# Fitting a minibinder to a strand and helix of an FAD-dependent oxidoreductase

The site posed two chemical problems at once. A target strand around Val124 and Ala126 offered backbone groups that needed hydrogen-bond partners, while a neighboring helix, bearing Thr20, Tyr23 and Leu24, presented a largely nonpolar face. The target was an FAD-dependent oxidoreductase from Propionibacteriaceae, possibly a single domain of it, and the binder had 67 residues. All structures and binding effects described here were computed, and none was measured.

Target sequence: MTSKHFEAIIIGGGQAGLATAYYLLRAGVDTLVLDDQEDAGGAWRHVWPSMTLFSTAEFSSLPGKPMPAYEGFPPSDHVIDYLADYEQRYRIPVERPVHVDRVERVDGGYRLHAGDRSWTAPHVVAATGT

Starting binder: MSEKLELKKPSLPIIVFDSPEDLEAGFISINGEDYVIILDKKKRRAYLFSVKTKEMYTESMEEVLKQ

The predicted pose of the binder on its target:
Amino acid sequence: MTSKHFEAIIIGGGQAGLATAYYLLRAGVDTLVLDDQEDAGGAWRHVWPSMTLFSTAEFSSLPGKPMPAYEGFPPSDHVIDYLADYEQRYRIPVERPVHVDRVERVDGGYRLHAGDRSWTAPHVVAATGT
Amino acid sequence: MSEKLELKKPSLPIIVFDSPEDLEAGFISINGEDYVIILDKKKRRAYLFSVKTKEMYTESMEEVLKQ
Repeated sequence: MTSKHFEAIIIGGGQAGLATAYYLLRAGVDTLVLDDQEDAGGAWRHVWPSMTLFSTAEFSSLPGKPMPAYEGFPPSDHVIDYLADYEQRYRIPVERPVHVDRVERVDGGYRLHAGDRSWTAPHVVAATGT
Repeated sequence: MSEKLELKKPSLPIIVFDSPEDLEAGFISINGEDYVIILDKKKRRAYLFSVKTKEMYTESMEEVLKQ
């Protein structure tokens, strides 16, 4: 079993996970995001096409990069494009697709498994919900 | 009455959110030290990742935000 070690691992590549990774990386923490989606955009890739944010673009921004202006409530593809650009802008390391199927306590932290792949870190943030 | 907030080590440094909407992250300075702060707004807990030592601490959200 091959494993890689990080200082922090975020499970979930949506808005919350990317914001967390942004702050950790800016603090010099060696951080990886594991996301089970094929592409950026998180949960917004699976919503009804007519569905929009409940907030304007101004109030939906992640740290460091404002969401591009949109008149009214942004549609899902506006949010998806924004999140993809955010990952590139801040060089957030994302492994995708990764479905974490087991979390194992190990000496000095945790081992996260996805099939025959694994990663270790002393700190884990699960930002995908339950 | 302490002027300074005394932070506590968590028993398990894995943070699991019920929903991504409950998570808010940022930077904060407490007692002259810098942290990445991760708030769980539903459970009303703060998790603080020391920039200097890379150690994690926890405290109630209310106590941290008084700072």

The binder's first strand paired with the target strand, and its second and third strands lay against the helix. Each trial made substitutions in the best binder so far, called the parent sequence.

## The helix face and the paired strand

Trial 1 combined L23Q and F27D. Binder Leu23 had rested on target Ala16, and binder Phe27 on target Tyr23 and Arg26. The pair pushed predicted binding downward. Gln23 still reached Ala16 and hydrogen-bonded to target Thr20, while Asp27 formed a salt bridge with Arg26. These polar contacts apparently did not repay the loss of packing on Tyr23 and of binder Pro20's contact with target Thr128.

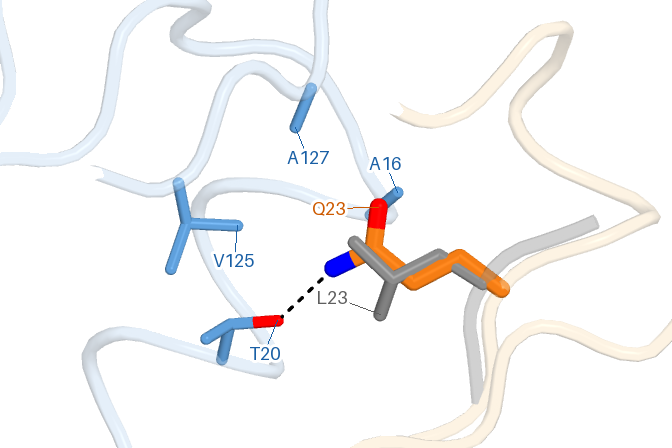
L23Q near target Ala16, Thr20, Val125 and Ala127, with the old side chain gray, the new one orange and target residues blue. Each close-up shows one of several predicted models, with close polar atoms joined by dashes; the text follows the consensus of the predictions, so the two can differ.

Trial 2 made P13N and V36L, where binder Pro13 had touched target Tyr110 and binder Val36 had met target Tyr23 and Leu24. This variant was expected to bind far more weakly than the parent sequence. It had no reliable pose, and the two effects could not be separated.

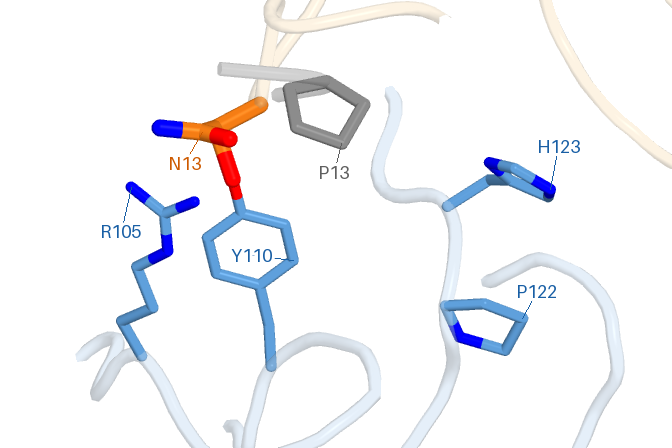
P13N beside target Arg105, Tyr110, Pro122 and His123.

Trial 3 tested G26V alone, at a second-strand glycine that only grazed target Tyr23. Introducing it sharply decreased predicted affinity, and no dependable complex emerged. Glycine may have been needed for its small size or for backbone angles that valine adopts poorly.

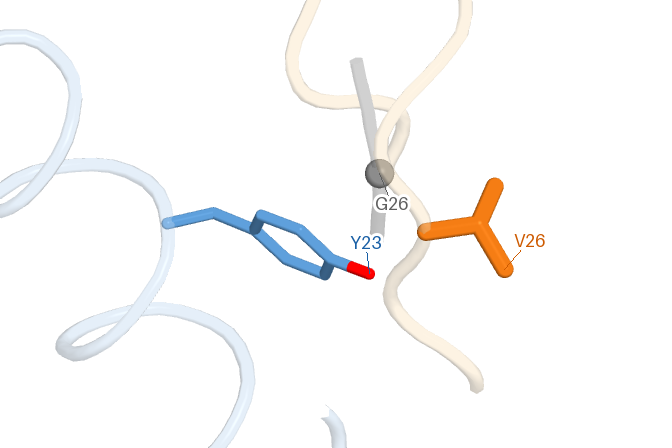
G26V beside target Tyr23.

Trial 4 joined D18T, A25D and V51I. In the binder, Asp18 had shared a backbone hydrogen bond with target Thr130, Ala25 had lain on target Tyr23, and Val51 had touched target Ala27. Together they drove modelled binding steeply downward, leaving the pose uncertain. A charge placed against the helix at position 25 was one plausible, unisolated cause.

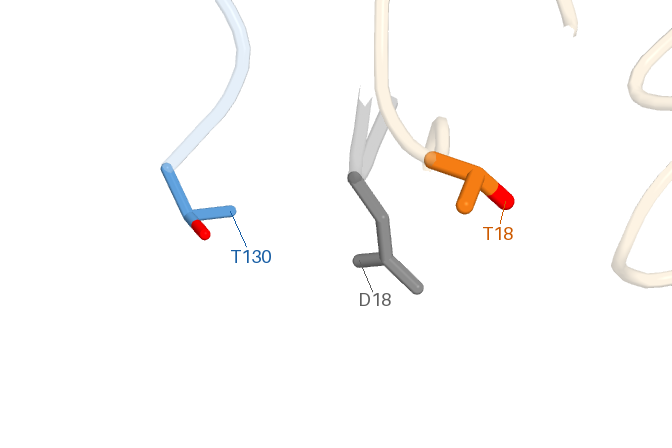
D18T near target Thr130, with the variant laid onto the earlier design's pose.

Trial 5 made I15Y. Binder Ile15 had formed backbone hydrogen bonds with target Val124 and Ala126 while its side chain met Val125. Expected binding was much weaker than the parent's, with no trustworthy pose. A large ring probably fitted poorly where the two backbones had to approach closely.

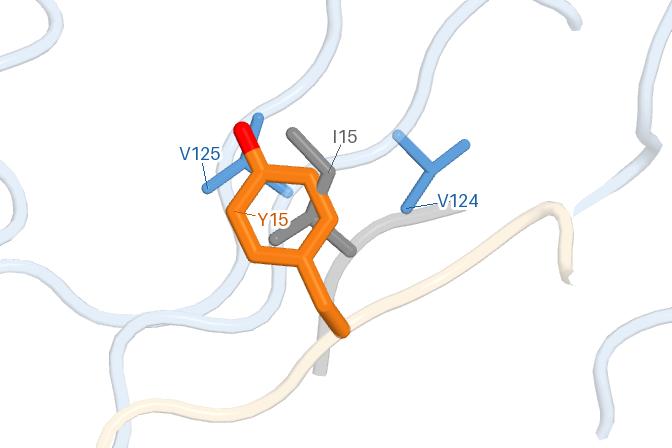
I15Y beside target Val124 and Val125.

Trial 6 paired G26Y with V36Y, replacing the glycine near target Tyr23 and the valine on target Tyr23 and Leu24. The two tyrosines greatly reduced predicted affinity, and the binder could not be placed with confidence. Crowding was a reasonable inference, although trial 3 suggested that losing Gly26 could suffice.

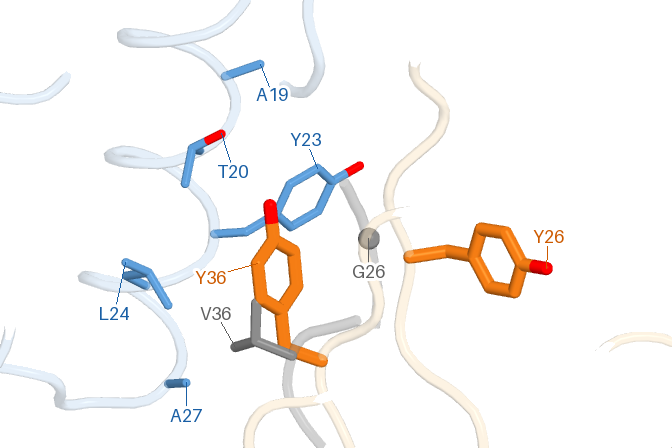
V36Y and G26Y facing target Ala19, Thr20, Tyr23, Leu24 and Ala27.

## Across the binder's sheet

Trial 7 made I37L, at a third-strand position with no persistent target contact. It moved predicted binding upward and entered the parent sequence. Leu37 also stayed clear of the target, but binder Ala25 gained contact with target Thr20. The benefit was presumably indirect, perhaps through repacking that adjusted how the sheet met the helix.

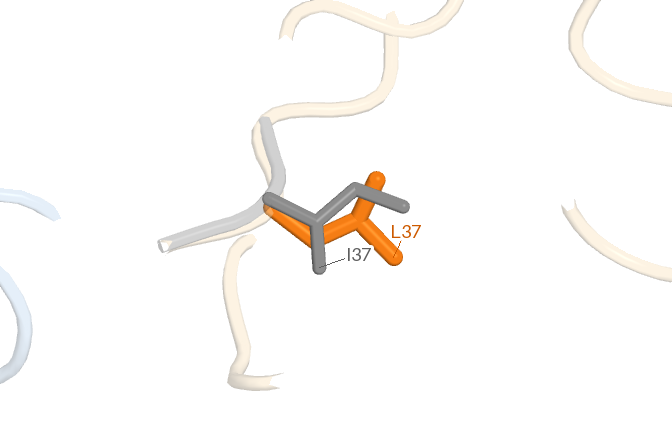
I37L, with no target residue close enough to be drawn.

Trial 8 shortened binder Ile14, which lay against target Tyr110 and Val124, through I14V. The variant was expected to bind more weakly than its parent. Valine kept both partners, but binder Pro13 lost a backbone hydrogen bond to target Val124, and binder Ala25 left target Thr20. Removing one carbon may have subtly shifted the binder's seating.

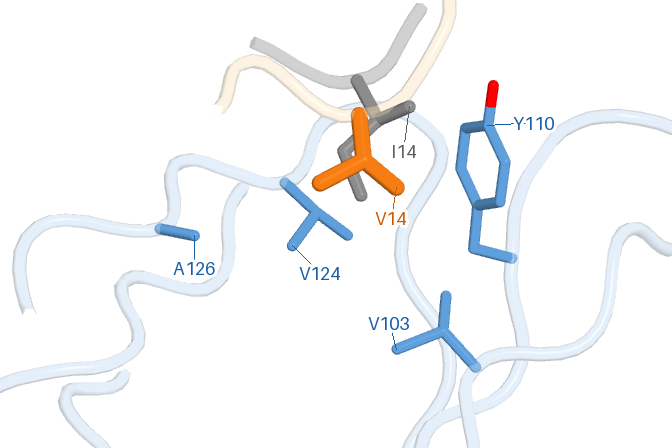
I14V among target Val103, Tyr110, Val124 and Ala126.

Trial 9 combined F27L, M56L and E59Y. Binder Phe27 had contacted target Tyr23, binder Met56 had contacted target His123, and binder Glu59 had no steady partner. Introducing all three lowered computed affinity substantially. Leu27 reached Tyr23 and Arg26, Leu56 only brushed His123, and Tyr59 remained unengaged. Binder Leu12 gained contacts with target Tyr110 and Pro122, but binder Pro13 and Pro20 lost theirs, suggesting an unfavorable shift at both ends of the paired strand.

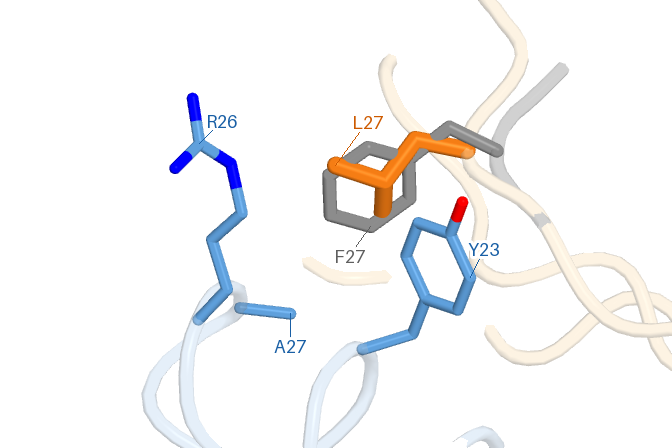
F27L beside target Tyr23, Arg26 and Ala27.

Trial 10 made A25G, F27Y and F49Y. Binder Ala25 had touched target Thr20 and Tyr23, binder Phe27 had shared Tyr23, and binder Phe49 had met target Leu24, Val29 and His123. Predicted binding fell steeply, and no reliable pose remained. Removing a methyl group and adding two hydroxyls might each have disturbed nonpolar packing.

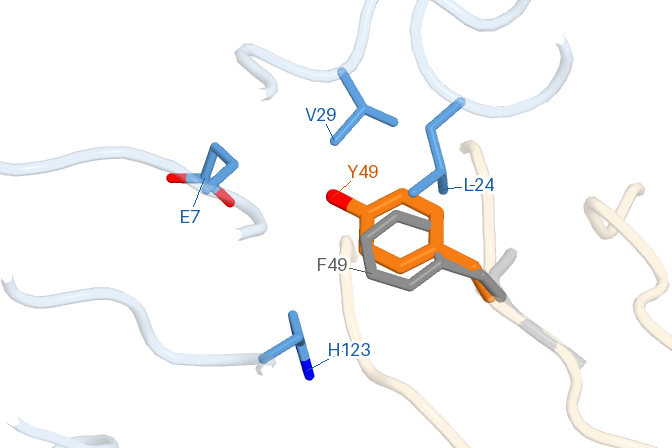
F49Y near target Glu7, Leu24, Val29 and His123.

## Around His123 and the flanking loops

Trial 11 paired I15W with K54H. Binder Ile15 had bonded to the backbone of target Val124 and Ala126. Binder Lys54 had formed a salt bridge with target Glu7 and hydrogen bonds involving target Gly28 and His123. Binding was expected to be far weaker than the parent's. Trp15 retained the Ala126 pairing but lost that with Val124. His54 touched target Glu7, Gly28 and Val29 and hydrogen-bonded to Glu7 and the Ala27 backbone, without a salt bridge. As in trial 5, bulk at position 15 was suspect, though not isolated here.

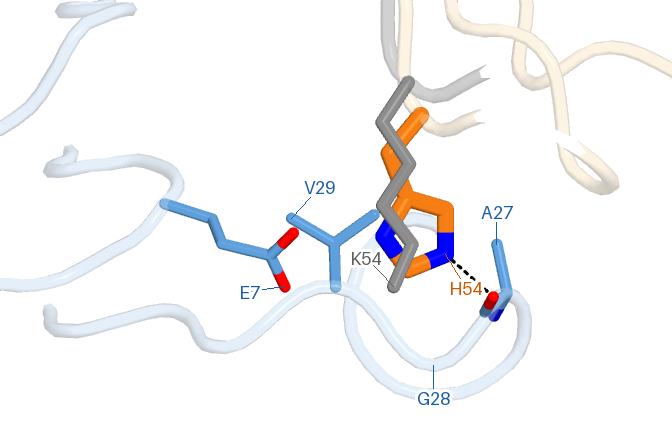
K54H near target Glu7, Ala27, Gly28 and Val29.

Trial 12 examined M56L alone, replacing the methionine that leaned on target His123. It left predicted affinity essentially unchanged and was not retained. Leu56 scarcely reached His123, so that contact seemed dispensable, and the decline in trial 9 probably involved the other substitutions.

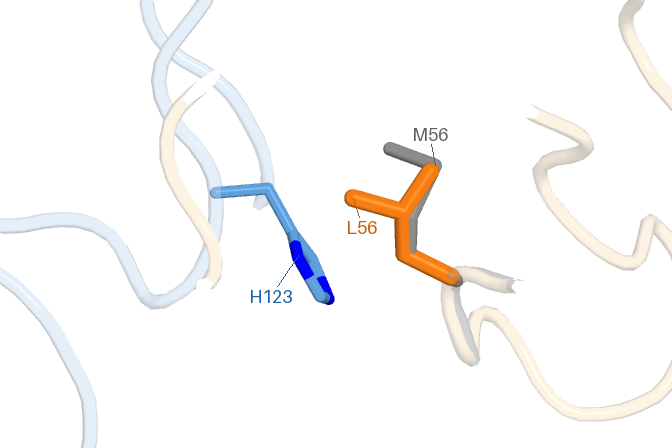
M56L beside target His123.

Trial 13 combined I38M and F49L. Binder Ile38 had sat on target Thr20, and binder Phe49 on target Leu24, Val29 and His123. The pair raised modelled binding, and both were carried forward. Met38 kept Thr20, while Leu49 kept Val29 and His123 but gave up Leu24. Binder Pro13 also lost its backbone bond to target Val124. Flexible aliphatic side chains may have fitted better, but the contacts did not explain the gain.

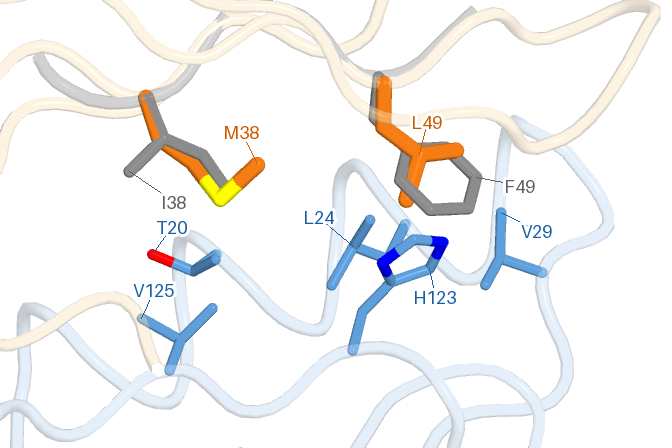
F49L and I38M near target Thr20, Leu24, Val29, His123 and Val125.

Trial 14 made D18H in a binder loop, where the aspartate now only skimmed target Gly129 and Thr130. Expected binding was much weaker than the parent's. His18 made only glancing contact with target Thr128 and Gly129, while binder Pro13 lost its packing on target Tyr110 and binder Pro20 left Thr128. Aspartate may have helped shape the loop, which would also fit the result with threonine in trial 4.

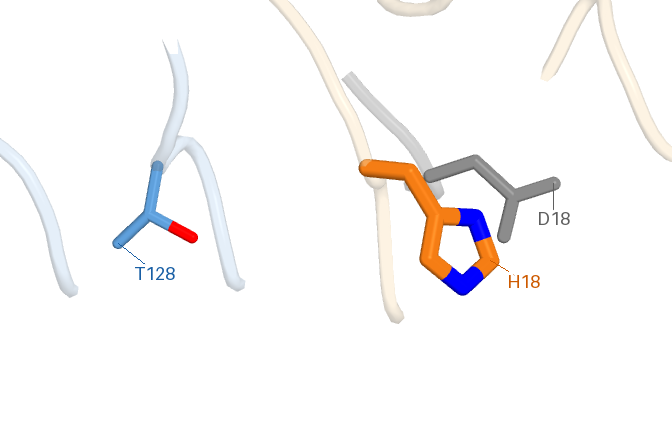
D18H beside target Thr128.

Trial 15 joined G26W and K54S. Binder Gly26 had lain just within reach of target Tyr23, while binder Lys54 had touched target Val29 and hydrogen-bonded to His123. Introducing them caused a large drop in predicted affinity and left no credible pose. This again fitted a need for glycine at position 26, leaving serine's contribution unknown.

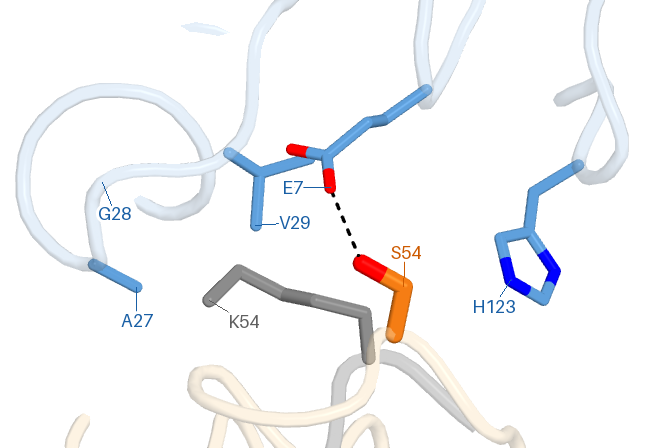
K54S near target Glu7, Ala27, Gly28, Val29 and His123.

## The Tyr110 edge and the helix contacts

Trial 16 combined P13N, A25P and M56L. Binder Pro13 had packed against and hydrogen-bonded to target Tyr110, binder Ala25 had met target Thr20 and Tyr23, and binder Met56 had touched target His123. The set pushed predicted binding upward and was adopted. Asn13 kept the Tyr110 bond, contacted His123 and paired with the backbone of target Val124; unlike proline, asparagine has a backbone NH to donate. Pro25 extended its nonpolar contact to target Ala19, while Leu56 hardly met His123 and binder Phe27 lost target Arg26. Since M56L had been neutral alone, the gain probably came from position 13, position 25 or both. The result also shifted suspicion in trial 2 toward V36L, although the parent differed.

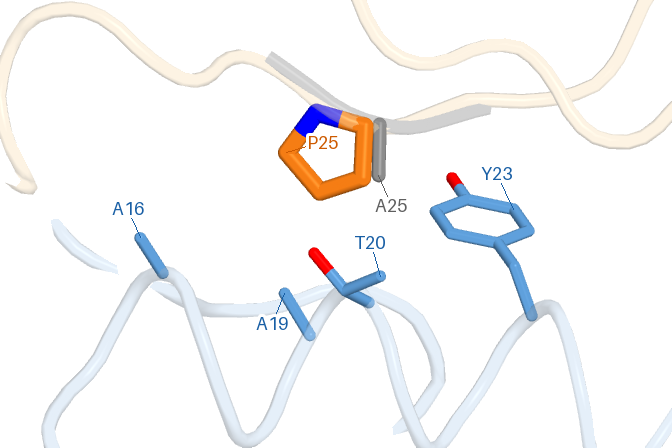
A25P against target Ala16, Ala19, Thr20 and Tyr23.

Trial 17 made N13K, S19K and L23M. Binder Asn13 had engaged target Tyr110, His123 and Val124, binder Ser19 had grazed target Gly129, and binder Leu23 had touched target Ala16. The variant was expected to bind far more weakly than its parent. Lys13 held only Tyr110, Lys19 remained peripheral, and binder Pro20 lost target Ala127. Met23 added target Thr20 and Val125, but this apparently could not offset the poorer strand pairing.

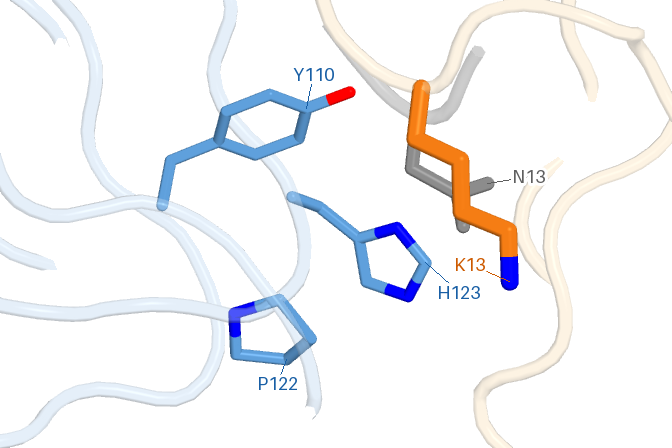
N13K beside target Tyr110, Pro122 and His123.

Trial 18 combined I14K, I15M and V36L. Binder Ile14 had lain on target Tyr110 and Val124, binder Ile15 had paired with the target strand, and binder Val36 had met target Tyr23 and Leu24. Introducing them greatly decreased computed affinity, with no dependable pose. All three removed β-branched residues, which generally favor strands, and lysine also brought charge to a nonpolar patch. Any of these changes could have contributed.

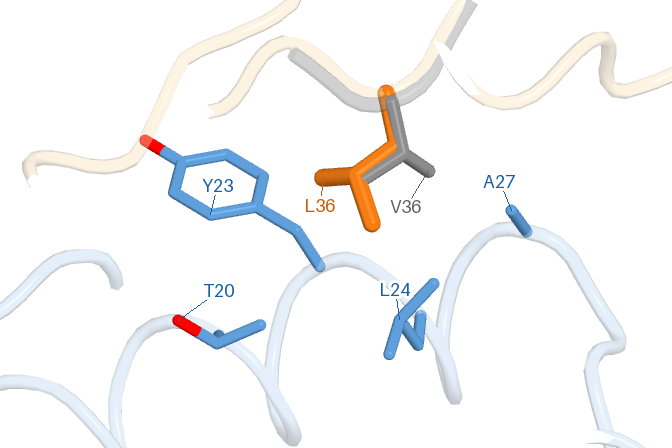
V36L facing target Thr20, Tyr23, Leu24 and Ala27, with the variant laid onto the earlier design's pose.

Trial 19 made S11E, L12S and I14V. Binder Ser11 and Leu12 had brushed target Arg105, Leu12 had also grazed target Tyr110, and binder Ile14 had contacted Tyr110 and Val124. Predicted binding barely moved, and the parent sequence was kept. Glu11 found no steady partner, Ser12 hydrogen-bonded to Tyr110, and Val14 retained both contacts. The new bond may have offset the cost of I14V seen in trial 8, or that cost may have depended on the parent.

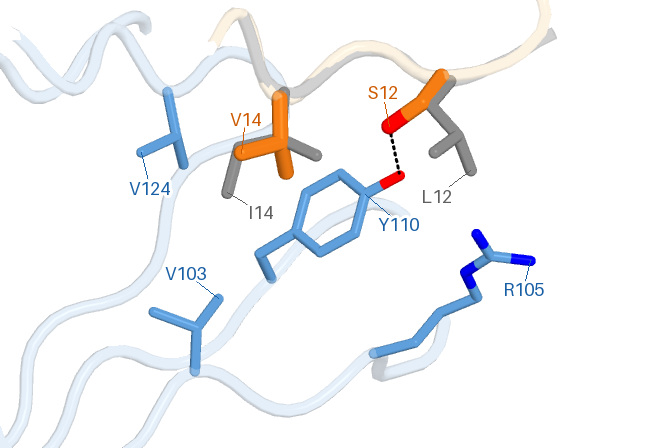
I14V and L12S near target Val103, Arg105, Tyr110 and Val124.

## What the target wants from a binder

The best design came from trial 16 and carried P13N, A25P, I37L, I38M, F49L and M56L. It was predicted to bind far better than the starting binder, with a confidently modelled interface.

Final binder: MSEKLELKKPSLNIIVFDSPEDLEPGFISINGEDYVLMLDKKKRRAYLLSVKTKELYTESMEEVLKQ

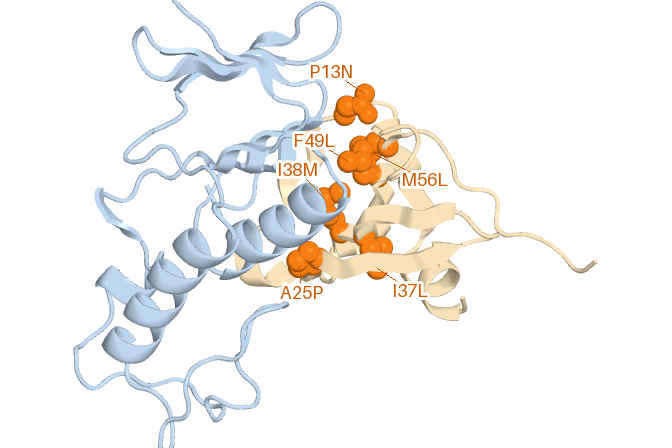
The final complex, with the target pale blue, the binder pale orange and side chains that differ from the start as orange spheres.

Along the target strand, the predictions favored backbone pairing from binder Asn13, Ile15 and Phe17 to target Val124 and Ala126. Nonpolar side chains flanked these bonds, with binder Ile14 on target Tyr110 and Val124, Phe17 on target Val125, and Pro20 on target Ala127 and Thr128.

Over the helix, they favored a close nonpolar fit: binder Leu23 on target Ala16, Pro25 on target Ala19, Thr20 and Tyr23, Phe27 on target Tyr23, Val36 on target Tyr23 and Leu24, Met38 on target Thr20, and Val51 on target Ala27. Binder Leu49 and Lys54 covered target Val29 and His123. Leucine was preferred at binder position 37 despite making no steady contact, while position 56 accepted methionine or leucine.

The clearest changes to avoid, each predicted to be costly alone, were valine in place of binder Gly26, tyrosine in place of Ile15 and histidine in place of Asp18. Combined substitutions also argued, less directly, against enlarging binder Val36 or trading nonpolar packing on the helix for polar contacts.